Client: My target is a putative quinol monooxygenase from Terribacillus saccharophilus, possibly one domain of it: MITILATLSAKEGKQDQLRKVLTNVVAPSRSEEGCMLYAVHESGERDGTFVFFEKWIDDAAFQTHLETEHYKAYRELSAPYLASREVKRLYDISDS

The starting design is an 81-residue minibinder: SNNKMSFSELRDFFAIAGPENYTSKLGIEFLFNVLKDFYEDDILKADFDGLSEEEKKEYIELKAFAEEVLKALEEKLKKFQ

A model of the two together, with the target as the first chain:
Amino acid sequence: MITILATLSAKEGKQDQLRKVLTNVVAPSRSEEGCMLYAVHESGERDGTFVFFEKWIDDAAFQTHLETEHYKAYRELSAPYLASREVKRLYDISDS
Amino acid sequence: SNNKMSFSELRDFFAIAGPENYTSKLGIEFLFNVLKDFYEDDILKADFDGLSEEEKKEYIELKAFAEEVLKALEEKLKKFQ
């Protein structure tokens, strides 16, 4: 299982546009066979920061996700509103 | 402006996400839902009476284009199970 933490910061004044794009990618991503969890959170400070928390059954499932039309469209449609995007690949060490 | 998209930016947004660029059910569903939210929030909620005459012409054309794009996406979605 692969955990993805993606942190996205909106350009000043573009958080509403970014929120609309990000929230809409959740349902199609959850519909992918290898998706174990897919959620987007907004910072409680409402400073234009959004965080995706994702779990994929394996690397092949995650690579398939990156090739989907909804992922590519989300990347294209969100790009004008982004100040930054950081993605971390994490592994759960709690249950070794 | 910072909090609003210009009509030109909205037109480009709808054109980039047009249905001819995408063929999968999930891709088309994503585009439809995203564009519908922008249509409802940024086009339908615009203050039409407060626009200049030039802006009113742009708005009318933009609204018609956006509705055409949404209709085309909806038609494609009806063809999936």

What does the site look like?

Consultant: Two binder helices and the loop between them lie against target helices. The target offers a hydrophobic patch including Val21, Val25, Leu77 and Tyr81, along with polar Lys20, Asn24 and Glu69. All structures and binding effects here are computed, so treat them as plausible estimates rather than measurements.

Client: The opening round changes the binder by p.Thr23Lys, p.Asn33Thr and p.Asp37Ser. Loop residue Thr23 hydrogen-bonds to target Glu69; in helix 2, Asn33 grazes target Asn24 and Asp37 hydrogen-bonds to it.

Consultant: This design is predicted to bind far worse. Lys23 keeps only the backbone bond, Thr33 still grazes, and Ser37 loses its bond. The missing hydrogen bonds probably matter, though the swaps cannot be separated.

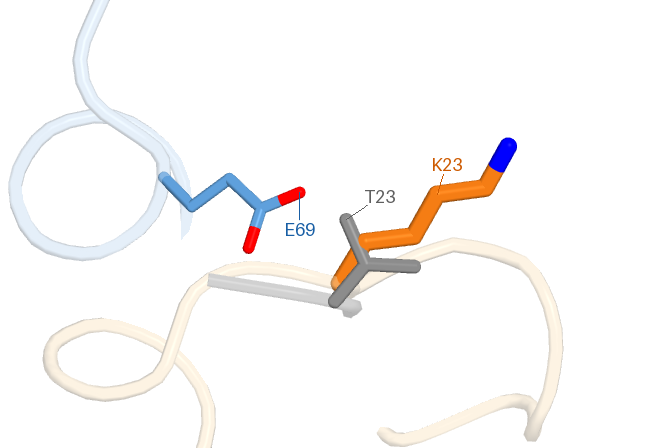
Binder swap p.Thr23Lys is shown by target Glu69, with the old side chain gray, the new orange and the target blue. Throughout, dashed lines are the polar contacts of just the one model drawn; the discussion ignores those that don't recur across predictions.

Client: What about p.Met5Gln? Met5, in helix 1, rests against target Gln17 and Tyr81.

Consultant: The modelled interaction gets stronger, making this the running best. Gln5 both touches and hydrogen-bonds to target Tyr81. Binder Phe13, Val34 and Phe38 also gain hydrophobic contacts, suggesting closer seating.

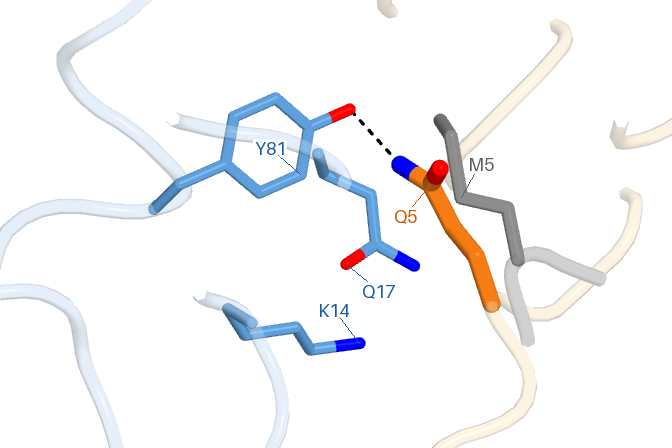
Target Lys14, Gln17 and Tyr81 accompany p.Met5Gln.

Client: And p.Phe38Leu, in helix 2? The ring meets target Gln17, Lys20, Val21 and Tyr81.

Consultant: That is predicted to be strongly deleterious. Leu38 reaches only target Lys20, which loses its salt bridge to binder Asp42. Leucine apparently cannot span the ring's space.

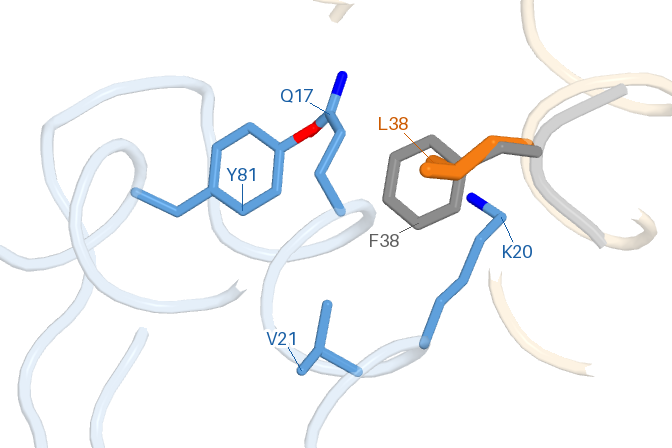
Here p.Phe38Leu appears with target Gln17, Lys20, Val21 and Tyr81.

Client: In helix 1, Asn3 just brushes target Gly13 and Gln17. What does p.Asn3Arg do?

Consultant: It is predicted to be neutral and is not kept. Arg3 makes backbone hydrogen bonds to both, but added contacts bring no evident benefit here.

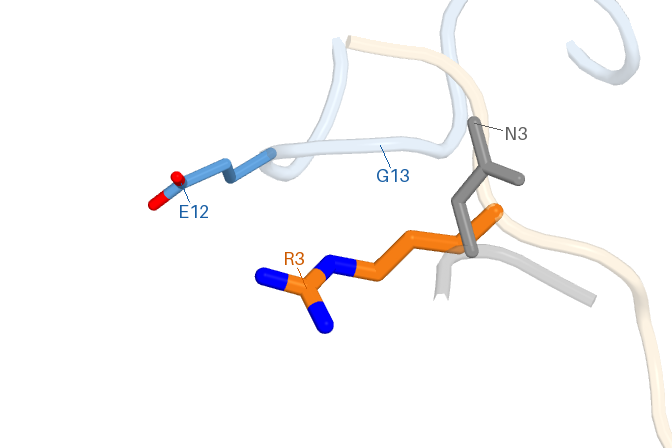
Target Glu12 and Gly13 are drawn with p.Asn3Arg.

Client: Next come p.Phe13Tyr, p.Thr23His and p.Phe38Asn. Phe13, in helix 1, touches target Val21, Leu77 and Tyr81; Thr23 and Phe38 sit as before.

Consultant: The modelled interaction gets weaker. Tyr13 hydrogen-bonds to target Leu77's backbone, but His23 keeps only its backbone bond and Asn38 scarcely reaches target Lys20. The losses plausibly outweigh the gain.

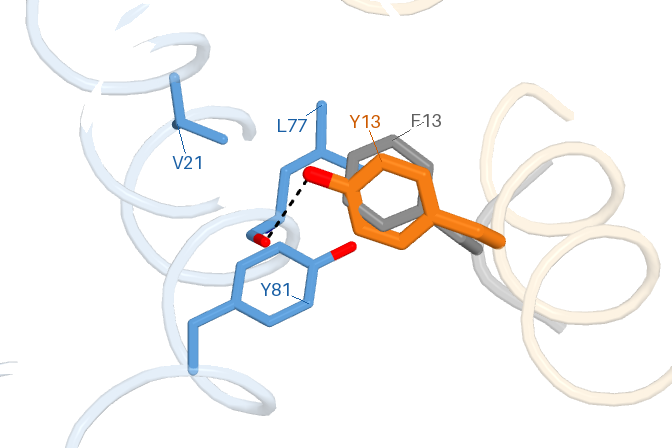
This view shows p.Phe13Tyr with target Val21, Leu77 and Tyr81.

Client: How about p.Leu26Asn? Leu26, in helix 2, lies against target Pro28 and His70.

Consultant: Predicted binding is about the same, so the running best stands. Asn26 keeps both contacts and hydrogen-bonds to target Ser31, perhaps offsetting the cost of taking an amide out of water.

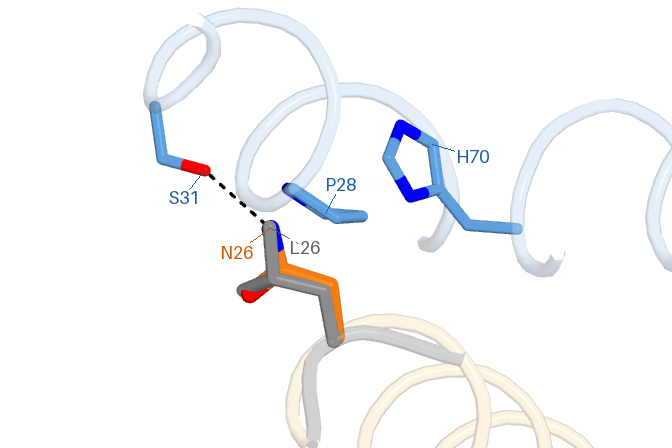
Target Pro28, Ser31 and His70 appear with p.Leu26Asn.

Client: Now combine p.Leu26Phe with p.Phe30Glu and p.Asp42Tyr, all in helix 2. Phe30 nestles among target Asn24, Val25, His70, Ala73, Tyr74 and Leu77; Asp42 pairs with target Lys20.

Consultant: The combination is predicted to bind far worse. Phe26 meets target Pro28 and Ser31, Glu30 loses target Ala73, Tyr74 and Leu77, and Tyr42 touches target Lys20 without a salt bridge. Charge in a largely hydrophobic pocket is one likely cost.

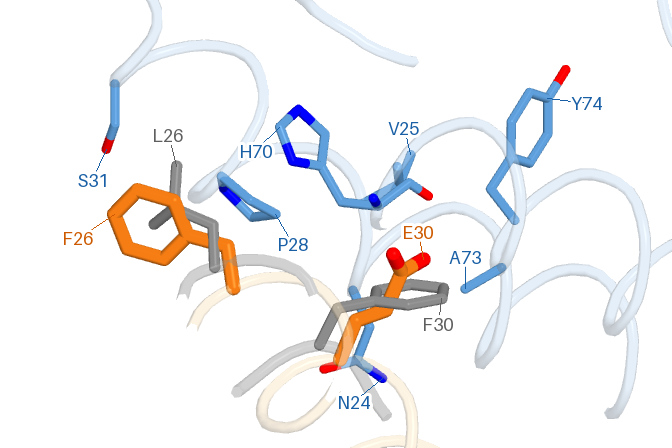
Swaps p.Phe30Glu and p.Leu26Phe are shown with target residues including Val25, Pro28, His70 and Tyr74.

Client: What of p.Gly27Arg, p.Val34Tyr and p.Asp42Met, along that helix? Gly27 skims target Glu69 and His70, Val34 contacts target Val21, Asn24 and Leu77, and Asp42 has its salt bridge.

Consultant: The modelled interaction gets much weaker. The binder cannot be placed reliably, so contacts offer no explanation; crowding by larger side chains is only a guess.

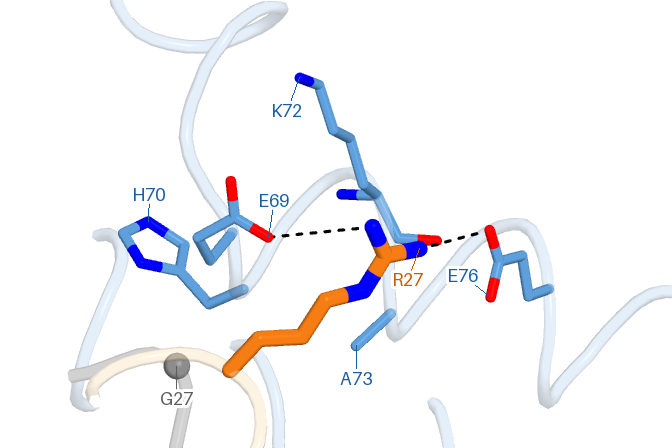
Here p.Gly27Arg appears with target Glu69, His70, Lys72, Ala73 and Glu76.

Client: Back at Leu26, against target Pro28 and His70, how does p.Leu26Ile fare?

Consultant: It is predicted to be neutral and is set aside. Ile26 touches the same residues, as might be expected of a similar hydrophobe.

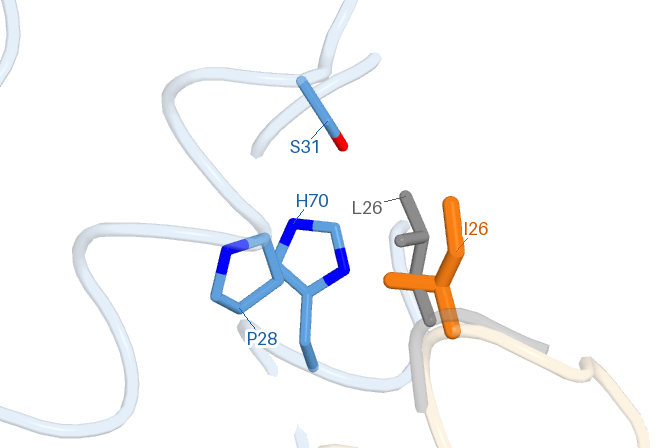
Target Pro28, Ser31 and His70 accompany p.Leu26Ile.

Client: And p.Asp37His? Asp37 leans on target Lys20 while hydrogen-bonding to target Asn24.

Consultant: This one is predicted to bind worse. His37 keeps the hydrogen bond but loses the lysine contact, suggesting that a negative charge suits this spot.

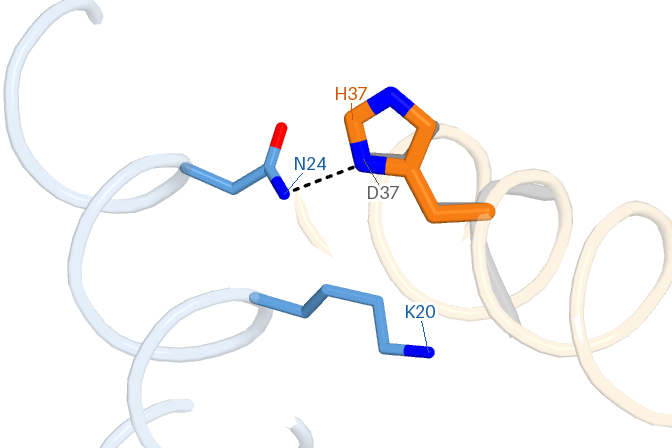
This view shows p.Asp37His with target Lys20 and Asn24.

Client: Another round brings p.Phe13Leu, p.Leu26Asn and p.Leu35Ala. Phe13 touches target Val21, Leu77 and Tyr81, Leu26 sits as before, and Leu35 in helix 2 has no lasting target contact.

Consultant: Together they are predicted to be beneficial, and all join Gln5 in the running best. Leu13 retains target Leu77 and Tyr81, Asn26 hydrogen-bonds to target Ser31, and Ala35 stays off the interface. Asn26 alone looked neutral, and the contacts do not settle where the gain arises.

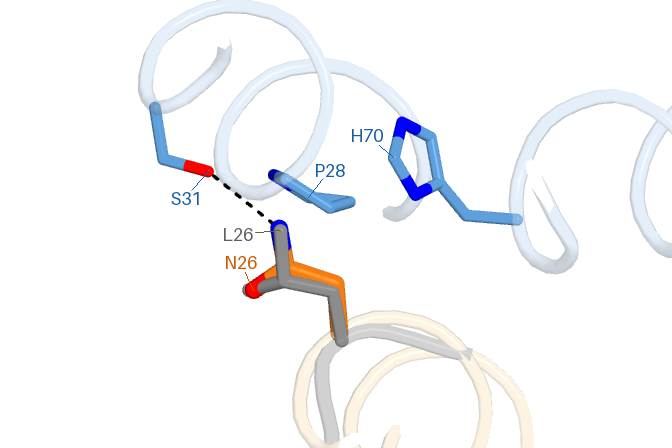
Swap p.Leu26Asn is drawn with target Pro28, Ser31 and His70.

Client: What happens with p.Asp42Val, at the salt bridge to target Lys20?

Consultant: The modelled interaction gets weaker. Val42 has no persistent partner, and binder Leu13 loses its contacts too. Losing the charge pair is the likely cause.

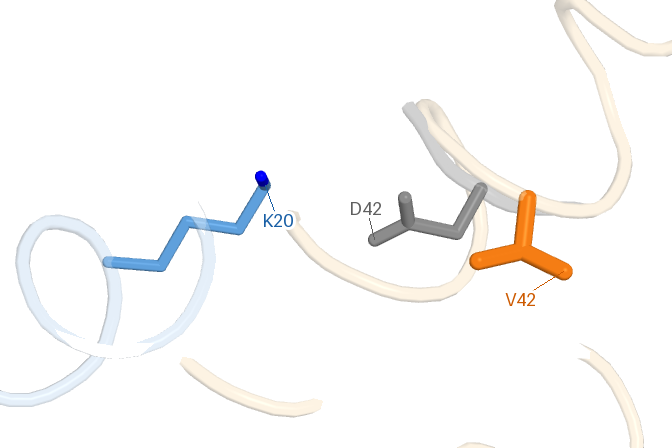
Target Lys20 is shown with p.Asp42Val.

Client: Consider p.Thr23Ile, p.Phe30Leu and p.Phe38Met. Thr23 bonds to target Glu69, while both rings occupy the hydrophobic patch.

Consultant: They are predicted to be strongly deleterious. Ile23 lacks the side-chain bond, Leu30 loses target Leu77, Met38 loses target Val21, and binder Asp42's salt bridge disappears. Hydrophobicity without the matching shape may be insufficient.

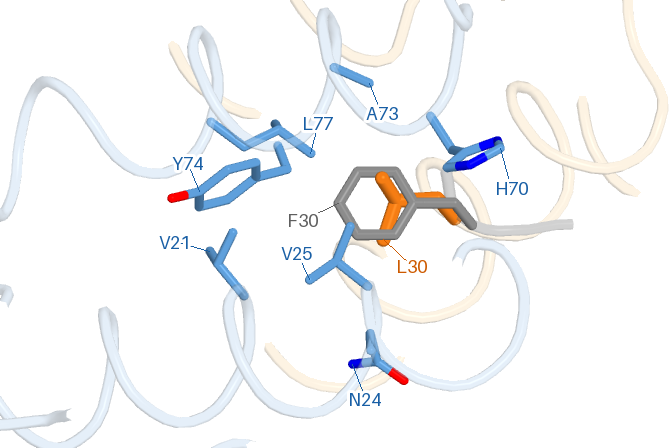
Here p.Phe30Leu appears with target residues including Val25, His70, Tyr74 and Leu77.

Client: And p.Leu13Lys, where leucine rests on target Leu77 and Tyr81?

Consultant: The design is predicted to bind worse. Lys13 hydrogen-bonds to target Tyr81 and the backbone of Leu77, but binder Asp42 loses its salt bridge. Those bonds may not repay placing charge on a hydrophobic surface.

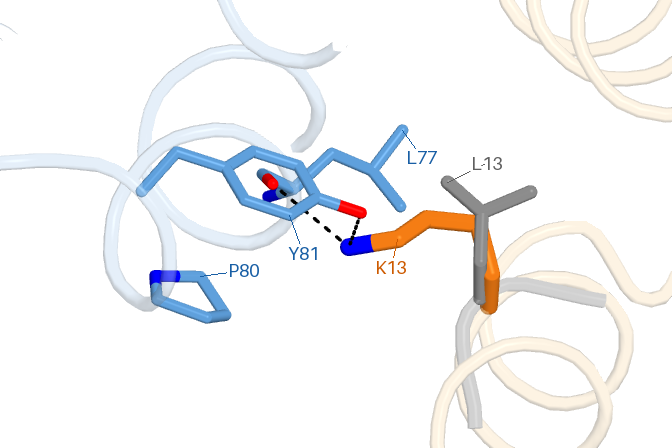
Target Leu77, Pro80 and Tyr81 accompany p.Leu13Lys.

Client: Next are p.Tyr22Ser, p.Val34Ile and p.Asp37His. Loop residue Tyr22 covers target Glu69 and Ala73; Val34 and Asp37 have their earlier partners.

Consultant: The modelled interaction gets far weaker. Ser22 hydrogen-bonds to target Glu69 but loses Ala73, while Ile34 and His37 preserve their contacts. The missing ring and charge may both contribute.

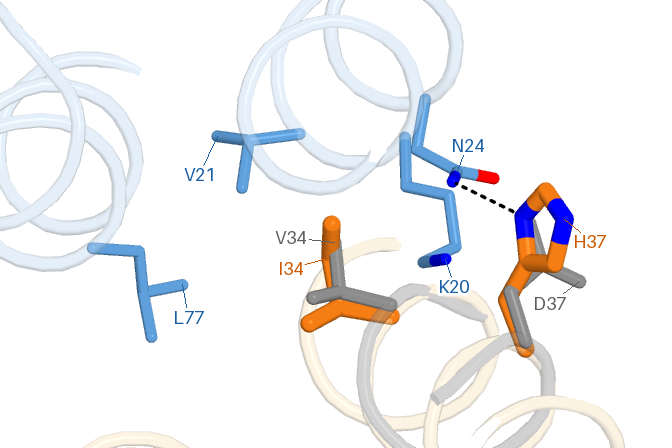
Swaps p.Val34Ile and p.Asp37His appear with target Lys20, Val21, Asn24 and Leu77.

Client: What about p.Ser24Thr, p.Glu29Gln and p.Lys36Ala? Binder Ser24 hydrogen-bonds to target Glu69 from the loop; the others, in helix 2, lack steady target partners.

Consultant: The set is predicted to be neutral and is not carried forward. Thr24 preserves the bonding, presumably because it retains a hydroxyl, and the others remain unengaged.

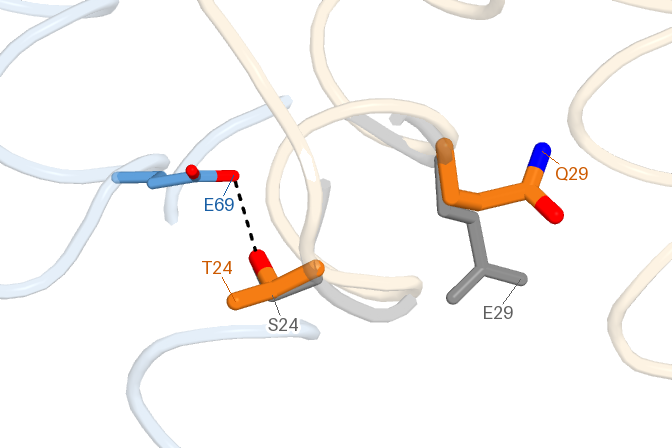
Target Glu69 is drawn with p.Ser24Thr and p.Glu29Gln.

Client: And p.Glu9Ser, p.Asn26Phe and p.Asp41Glu? Glu9 in helix 1 pairs with target Lys14, Asn26 bonds to target Ser31, and Asp41 in helix 2 pairs with target Lys20.

Consultant: That design is predicted to bind much worse. Glu41 keeps its salt bridge, Ser9 loses its own, and Phe26 touches target Pro28, Ser31 and His70 without hydrogen bonding. Either polar loss, or the ring's bulk, could contribute.

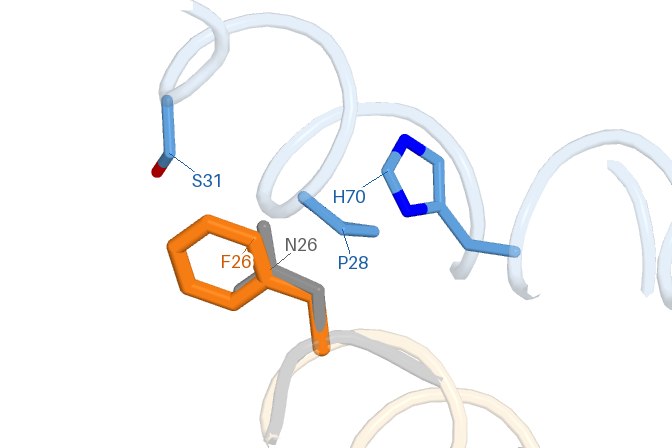
This view shows p.Asn26Phe with target Pro28, Ser31 and His70.

Client: How does p.Phe38Ile fare? The ring still meets target Gln17, Lys20, Val21 and Tyr81.

Consultant: It is predicted to be deleterious. Ile38 only grazes target Lys20 and Tyr81, and binder Asp42's salt bridge goes. Like leucine, isoleucine seems to lack the reach.

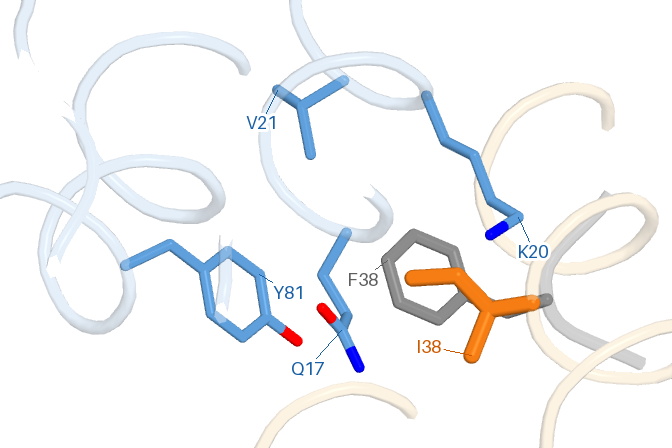
Target Gln17, Lys20, Val21 and Tyr81 appear with p.Phe38Ile.

Client: Which design comes out on top?

Consultant: The one carrying p.Met5Gln, p.Phe13Leu, p.Leu26Asn and p.Leu35Ala. Its interface is confidently modelled, and it is predicted to bind far better than the start: SNNKQSFSELRDLFAIAGPENYTSKNGIEFLFNVAKDFYEDDILKADFDGLSEEEKKEYIELKAFAEEVLKALEEKLKKFQ

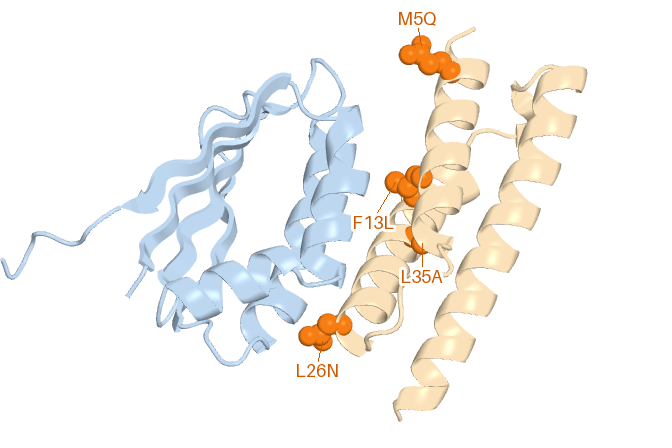
The whole final complex shows the target pale blue, the binder pale orange and the changed side chains as orange spheres.

Client: So what does this target want from a binder?

Consultant: The predictions favor a hydrophobic center made of binder Phe30, Phe38, a compact Val34 and a nonpolar residue at 13. Phe38 has the clearest support, since positions 30 and 34 change only alongside others.

Around that center, they favor acids at binder positions 37, 41 and 42 facing target Lys20, and possibly at 9 facing target Lys14. Combined swaps also suggest keeping the loop's Tyr22 and hydroxyls at 23 and 24 toward target Glu69. Glutamine at 5 is favored over methionine, although its direct contacts do not persist in the final model, and position 26 tolerates leucine, isoleucine or asparagine.

They argue against shrinking the central rings, putting charge on the hydrophobic patch, or removing the acids that face lysine, even when a new hydrogen bond appears in exchange.